# Side-chain chemistry of a minibinder against a UPF0262 family protein

The site on this UPF0262 family protein from Rhodobacterales posed a mixed chemical problem. Its helices presented aromatic and aliphatic side chains among acidic and basic ones, so a binder had to cover nonpolar surface while accommodating nearby charges. All structures and binding effects described here were computed, not measured.

Target sequence: MTERLSQITLESSDGRAPSPEIEQEQNVAIFDLIEENHFALKHAPAGPYQLALGLAGSRLTFDLKCEDGSAATQFTVTLGELRQIVKDYTQICASYYEAVRSKPPAEIEVLDEARRAIHLEGARTLITVLDDYAVLDEDTARRLFTLVCALAA

Starting minibinder, 72 residues: SLTKQEQILDKYYKVIHFVFKIRDRSPKGKLTDENRKFARAELDKIIEAAKDDPELMERFEALGPIVEAQIQ

The two are predicted to dock like this:
């Protein structure tokens, strides 16, 4: 299949590698994403693509290369409303982790429902923000949104 | 340092967090058969270690339906 990401690298704003534990979690998330995804550029050579995803301030940069390493495209989007969704998702995940330790099951379920709703909102917003440049399905967008949250951390 | 009860609770919550992270990163939000089997095996060990502690068993039974729904 040519409409997919085959490699992803995350480029933090300060260029530093995360801790070994955080790096491992990111590598597993990237591995799972590239195993099954749908990502198609609108105005570029065919895939599959190697993505370098970076965040500096409010600017999210997609640098995409073809399998042979030649440039496919590069574009930058402003986070915009994604910034608040990233913040909300980060907060609700922390609340969920805390709630598991001490809260009644009904409250934990409410937090999990809220977390899933915010995650889907992030996915759908990312699809919209990228619409001028690429088409991606909700499952791909959802997992890519999680990587954006990792960059924003 | 943590008590024995707190150590068992911490292991249980770590399995829940593991499942949560897999659901977050997996296609369609589902565990693979391999990850599901691993999570169940870890939970079984933890529950066996806690079986004679009424407070732990009460908490684990309360969380059980949530954990089962997430592992499915």
């Amino acid at each position: 299949m040519t409409e997919r990401l085959s490699q992803i690298t995350l480029e933090s704003s300060d260029g530093r590698a995360p801790s070994p534990e955080i790096e491992q979690e990111q590598n597993v998330a990237i591995f799972d994403l590239i195993e099954e995804n749908h990502f198609a550029l609108k105005h570029a050579p065919a895939g599959p693509y190697q993505l370098a995803l970076g965040l500096a301030g409010s600017r999210l940069t997609f640098d995409l290369k073809c399998e042979d390493g030649s440039a496919a495209t590069q574009f930058t989007v402003t986070l915009g409303e994604l910034r608040q969704i990233v913040k909300d998702y980060t907060q609700i995940c922390a609340s969920y982790y805390e709630a598991v330790r001490s809260k009644p099951p009904a409250e934990i379920e409410v937090l999990d429902e809220a977390r899933r709703a915010i995650h889907l909102e992030g996915a759908r917003t990312l699809i919209t923000v990228l619409d001028d440049y690429a088409v991606l399905d909700e499952d791909t967008a959802r997992r890519l949104f999680t990587l954006v949250c990792a960059l924003a951390a | 340092s943590l008590t024995k009860q707190e150590q068992i609770l911490d292991k249980y919550y770590k399995v829940i967090h593991f499942v949560f992270k897999i659901r977050d990163r997996s296609p369609k939000g589902k565990l693979t058969d391999e990850n599901r089997k691993f999570a169940r095996a870890e939970l079984d060990k933890i529950i066996e270690a806690a079986k004679d502690d009424p407070e732990l068993m009460e908490r684990f039974e309360a969380l059980g339906p949530i954990v089962e729904a997430q592992i499915q």

## Round 1: R25E

The predicted effect of R25E on binding, judged against the starting design, was a large reduction. In binder helix 1, Arg25 had rested against target Val28 and Ala29 and formed a salt bridge with Asp32. Glutamate gave no reliable complex, plausibly because it turned that attraction into repulsion.

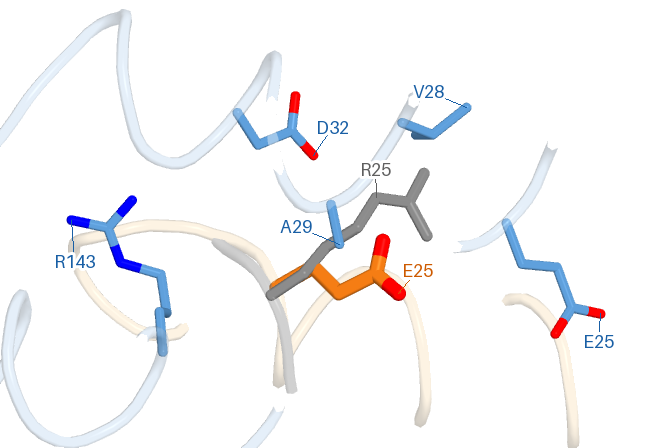
R25E overlaid on the earlier pose near target Val28, Ala29 and Asp32 (old side chain gray, new orange, target residues blue). In every panel, a dashed line is a polar contact in that particular model; some don't hold up in repeat predictions, and the text doesn't count them.

## Round 2: F20R

Against the target, the F20R form was predicted to perform far worse than the starting design. Binder Phe20, in helix 1, had covered target Cys93, Tyr96, Tyr97 and Arg115. The variant could not be placed confidently, suggesting that this largely nonpolar patch, bordered by an arginine, disfavored positive charge.

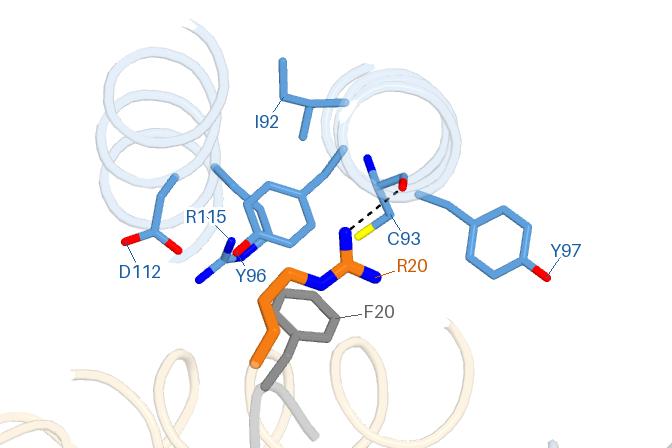
F20R with target Cys93, Tyr96, Tyr97 and Arg115.

## Round 3: H17E

The H17E variant was compared with the starting design, and its computed binding was about equivalent. Like histidine, glutamate at this helix 1 position lay against target Tyr97, although binder Tyr13 lost its hydrogen bond to the target Arg101 backbone. The substitution was not kept.

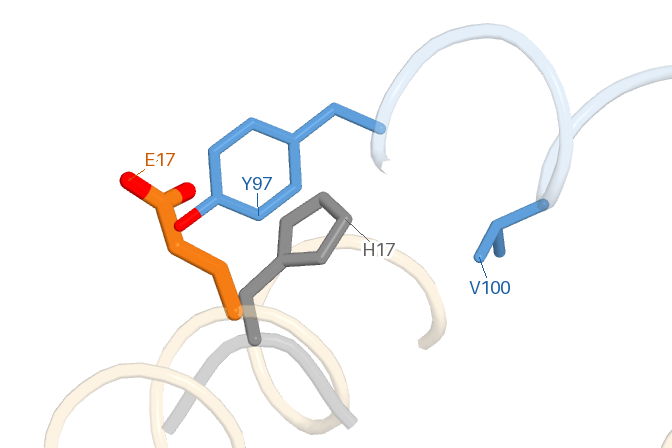
H17E with target Tyr97 and Val100.

## Round 4: F20P

The modelled effect of F20P, judged against the starting design, was roughly neutral. Proline touched only target Tyr96, and binder Ile16 gained a backbone hydrogen bond there. Hydrogen bonds from binder Asp24 to target Tyr89 and His119, and from binder Lys28 to target Asp139, disappeared. The contacts did not explain this tolerance, especially as proline usually strains helices. Phenylalanine stayed.

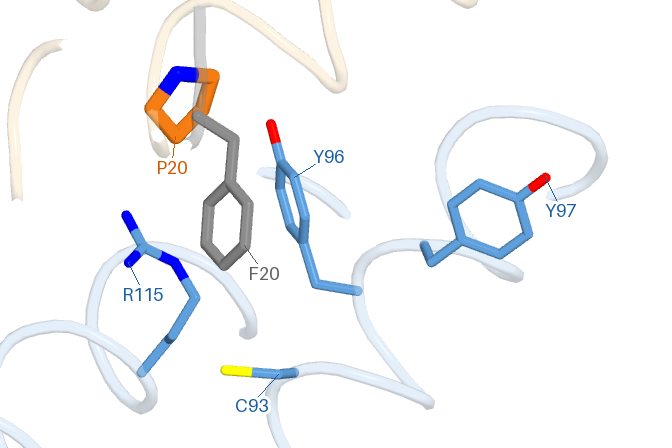
F20P with target Cys93, Tyr96, Tyr97 and Arg115.

## Round 5: H17R

The H17R form was predicted to bind far worse than the starting design. Histidine had contacted target Tyr97, whereas arginine yielded no dependable arrangement. Since glutamate was tolerated, the likely difficulty was arginine's length or positive charge.

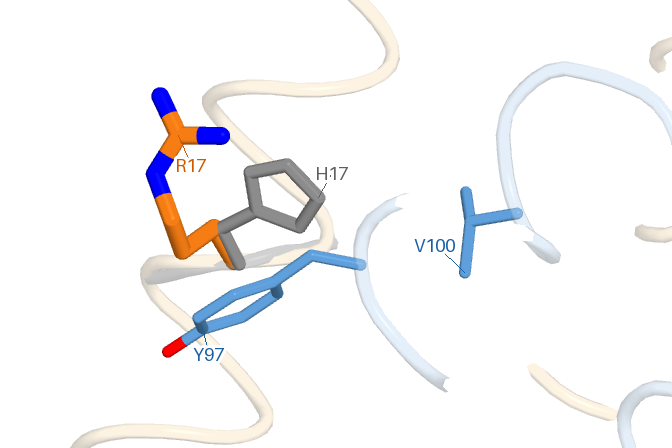
H17R overlaid on the earlier pose, with target Tyr97 and Val100.

## Round 6: R25I

Assessed against the starting design, R25I had far worse predicted binding. No convincing complex emerged. Isoleucine could in principle cover target Val28 and Ala29, but it lacked the reach and charge to pair with Asp32.

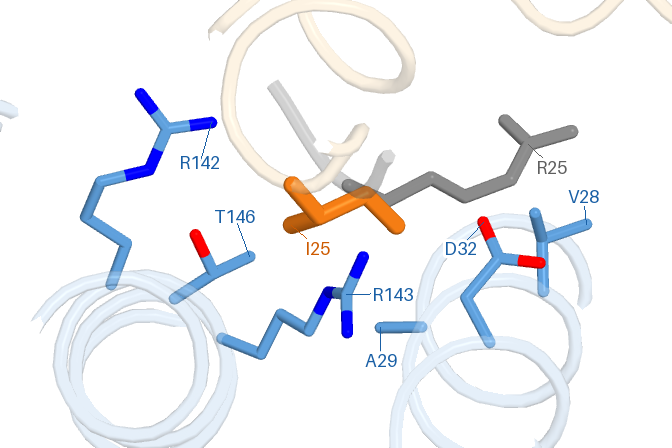
R25I with target Val28, Ala29 and Asp32.

## Round 7: F20M

The predicted effect of F20M, judged against the starting design, was an improvement. Methionine retained the packing against target Tyr96, Tyr97 and Arg115 but not Cys93, and binder Asp24 lost its hydrogen bond to target His119. A flexible nonpolar chain may have fitted better than a rigid ring, though the contacts alone did not show why. F20M was carried forward.

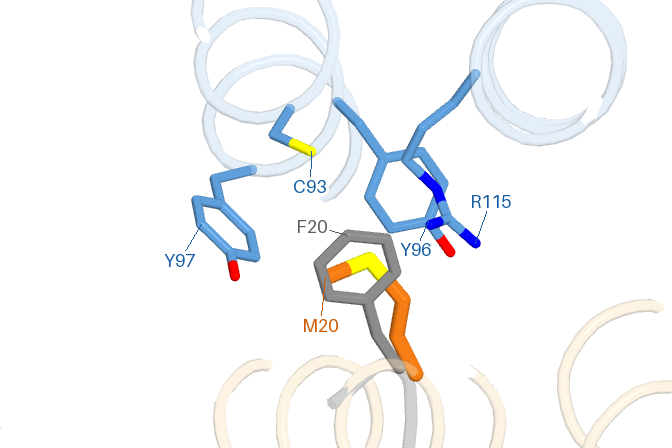
F20M with target Cys93, Tyr96, Tyr97 and Arg115.

## Round 8: K21F

The K21F form was predicted to perform far worse than the best design so far. Binder Lys21, in helix 1, had formed a salt bridge with target Glu25. Phenylalanine could not supply that pairing, which may explain why the binder's placement became uncertain.

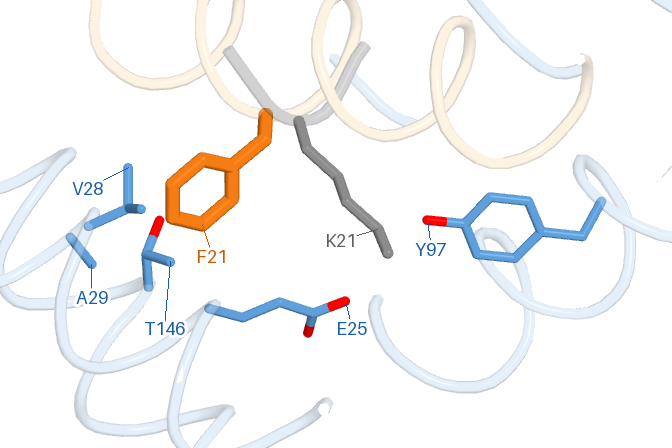
K21F with target Glu25, Val28 and Tyr97.

## Round 9: M20Q

Compared with the best design so far, M20Q had far worse computed binding. Glutamine still met target Tyr96 and Arg115 but left Tyr97, and binder Pro27 separated from target Glu36. Proline had also lacked the Tyr97 contact without penalty, so placing a polar amide on this patch seemed the likelier cost.

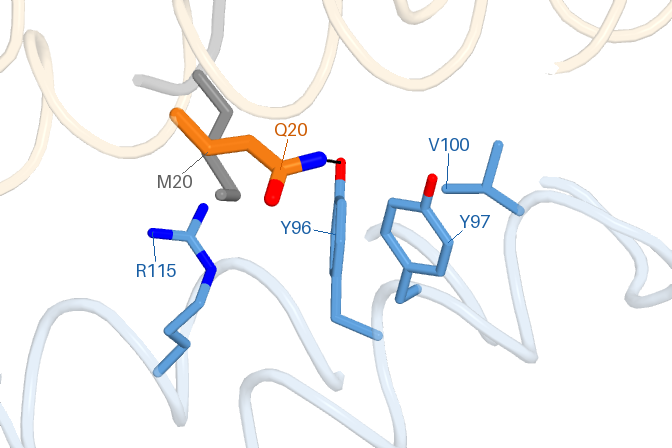
M20Q with target Tyr96, Tyr97 and Arg115.

## Round 10: I66S

The modelled effect of I66S on binding was a large reduction from the best design so far. In binder helix 3, Ile66 had nestled against target Pro105, Ile108 and Glu109. Small, polar serine reached only Glu109, probably leaving nonpolar surface uncovered.

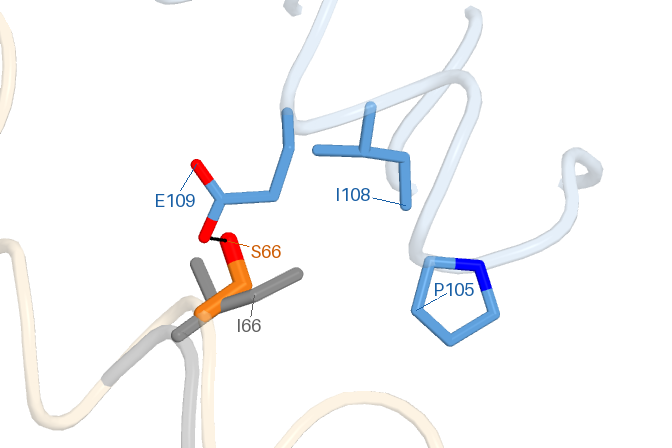
I66S with target Pro105, Ile108 and Glu109.

## Round 11: R25K

The R25K form was expected to bind far worse than the best design so far. Lysine preserved the positive charge yet gave no trustworthy complex. Together with the glutamate and isoleucine results, this suggested that target Val28, Ala29 and Asp32 favored arginine's reach and flat, hydrogen-bonding guanidinium group.

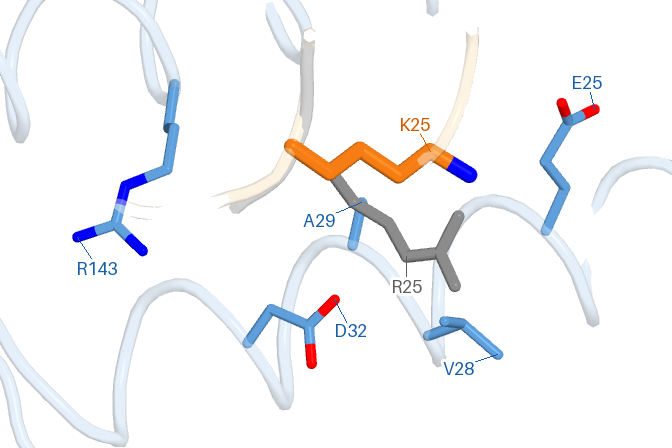
R25K with target Val28, Ala29 and Asp32.

## Round 12: Q70H

The Q70H variant was weighed against the best design so far, and its predicted binding was worse. Both glutamine and histidine at this helix 3 position hydrogen-bonded to target Tyr96, so the contacts left the decline unexplained.

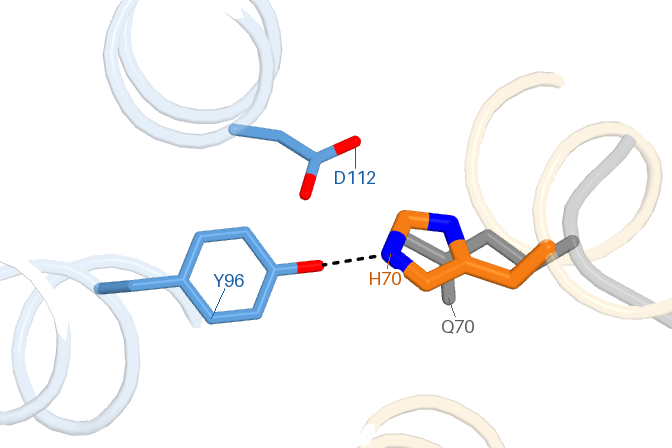
Q70H with target Tyr96 and Asp112.

## Round 13: A62L

The computed effect of A62L on binding, relative to the best design so far, was a large reduction. Binder Ala62, in helix 3, had only grazed target Pro105. Leucine packed against it, but the binder shifted, breaking the salt bridges from its Asp10 and Lys21 to target Arg101 and Glu25, respectively. The added nonpolar bulk apparently gained local contact at the expense of overall alignment.

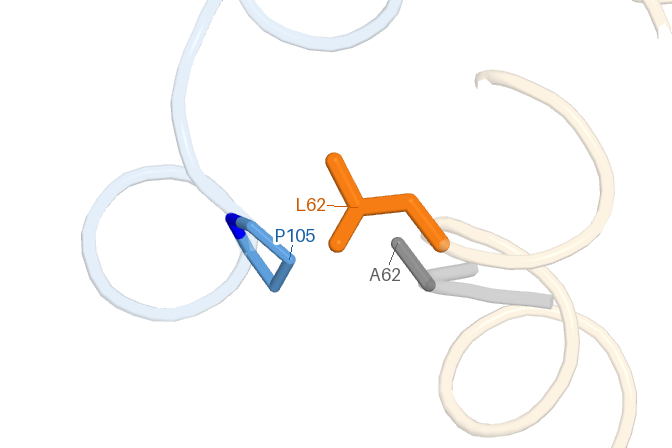
A62L with target Pro105.

## Round 14: A62E

The A62E form was predicted to perform better than the best design so far. Glutamate also made fuller contact with target Pro105, without displacing the binder. Binder Ile16 gained packing against target Tyr96, and binder His17 gained a hydrogen bond to the target Tyr97 backbone. Unlike leucine, glutamate may have packed through its slender stem while leaving its tip in water. A62E was carried forward alongside F20M.

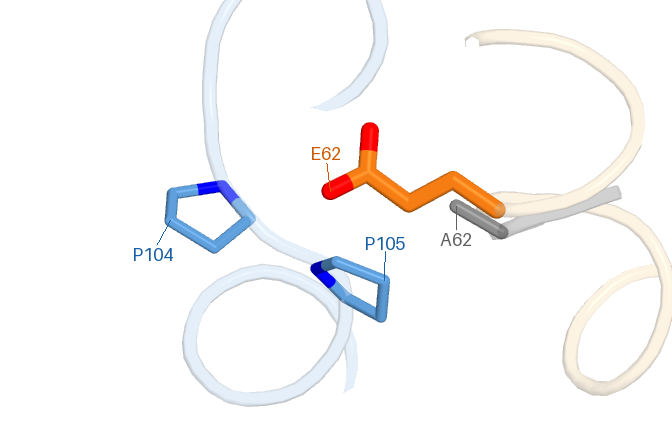
A62E with target Pro104 and Pro105.

## Round 15: K21F

Retested against the best design so far, now containing Glu62, K21F again had far worse predicted binding. Phenylalanine merely brushed target Glu25, where lysine had packed and formed a salt bridge. Binder Asp10 also lost its pairing with target Arg101, suggesting that the disturbance spread along helix 1.

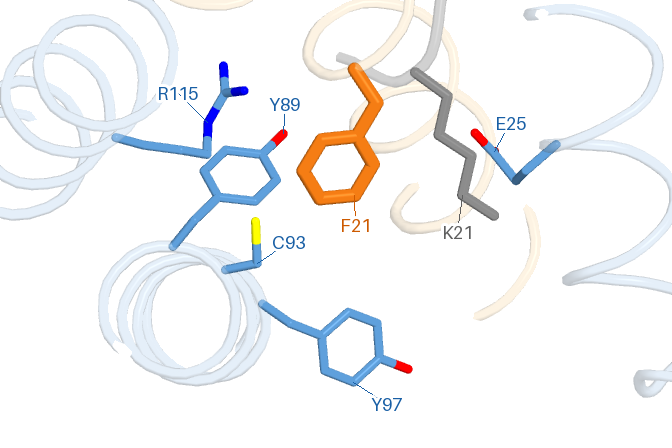
K21F with target Glu25, Tyr89 and Tyr97.

## Round 16: P27A

The predicted effect of P27A on binding was a reduction from the best design so far. In the binder loop, Pro27 had leaned against target Glu36 and Arg143, whereas alanine only skimmed Asp139 and Arg142. Backbone hydrogen bonds from binder Arg23 to target Arg142 and binder Lys28 to target Asp139 were lost. Proline's ring probably provided both packing and loop shape.

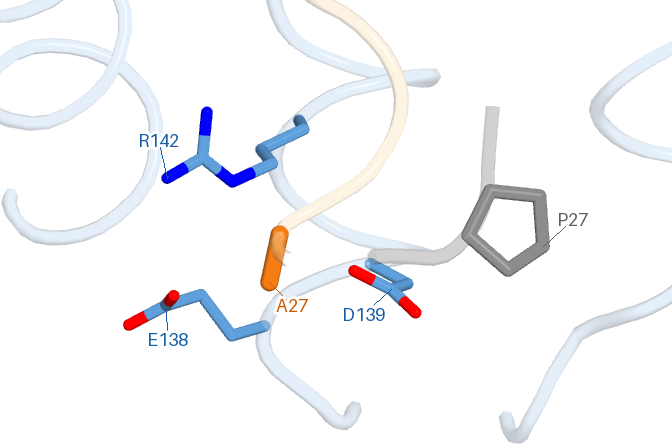
P27A with target Asp139 and Arg142, the old binder overlaid on the new pose.

## Round 17: R59L

The R59L form was modelled as binding far worse than the best design so far. Binder Arg59, in helix 3, had hydrogen-bonded to the backbone of target Val100 and Lys103. Leucine, whose side chain cannot donate hydrogen bonds, made no persistent contact. The binder shifted, and its Tyr13 and His17 lost their bonds to the target backbone, suggesting that arginine had anchored it.

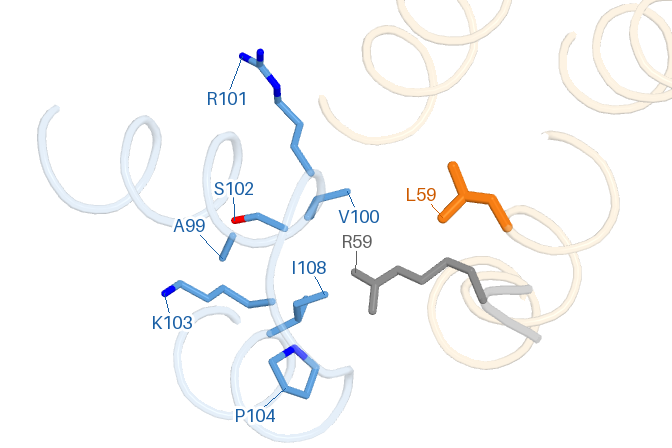
R59L with target Val100, Arg101 and Lys103.

## What the predictions favored

The best design overall combined F20M and A62E. It had a confidently modelled interface and was predicted to bind far better than the start.

Final sequence: SLTKQEQILDKYYKVIHFVMKIRDRSPKGKLTDENRKFARAELDKIIEAAKDDPELMERFEELGPIVEAQIQ

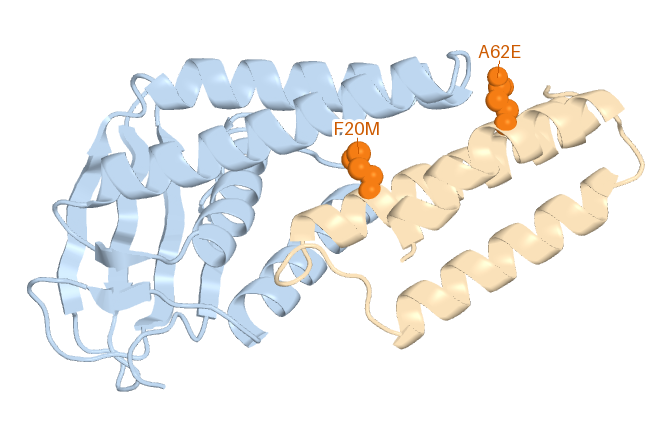
The final complex, with the target pale blue, the binder pale orange and the F20M and A62E side chains as orange spheres.

For packing, the predictions favored flexible, nonpolar methionine at binder position 20 against target Tyr96 and Tyr97. Around target Pro105, they favored isoleucine at binder position 66 and glutamate at 62. In the binder loop, proline was preferred to alanine at 27.

The favored polar contacts joined binder Arg25 to target Asp32, binder Lys21 to target Glu25, and binder Arg59 to the target backbone. Glutamine was preferred to histidine at binder position 70. Binder Asp10, Tyr13, Ile16, Arg23 and Asp24 also lined the interface but were never varied.

The binder changes most strongly disfavored were arginine or glutamine at 20, arginine at 17, serine at 66, phenylalanine at 21, leucine at 59 or 62, and every tested replacement of Arg25, even lysine.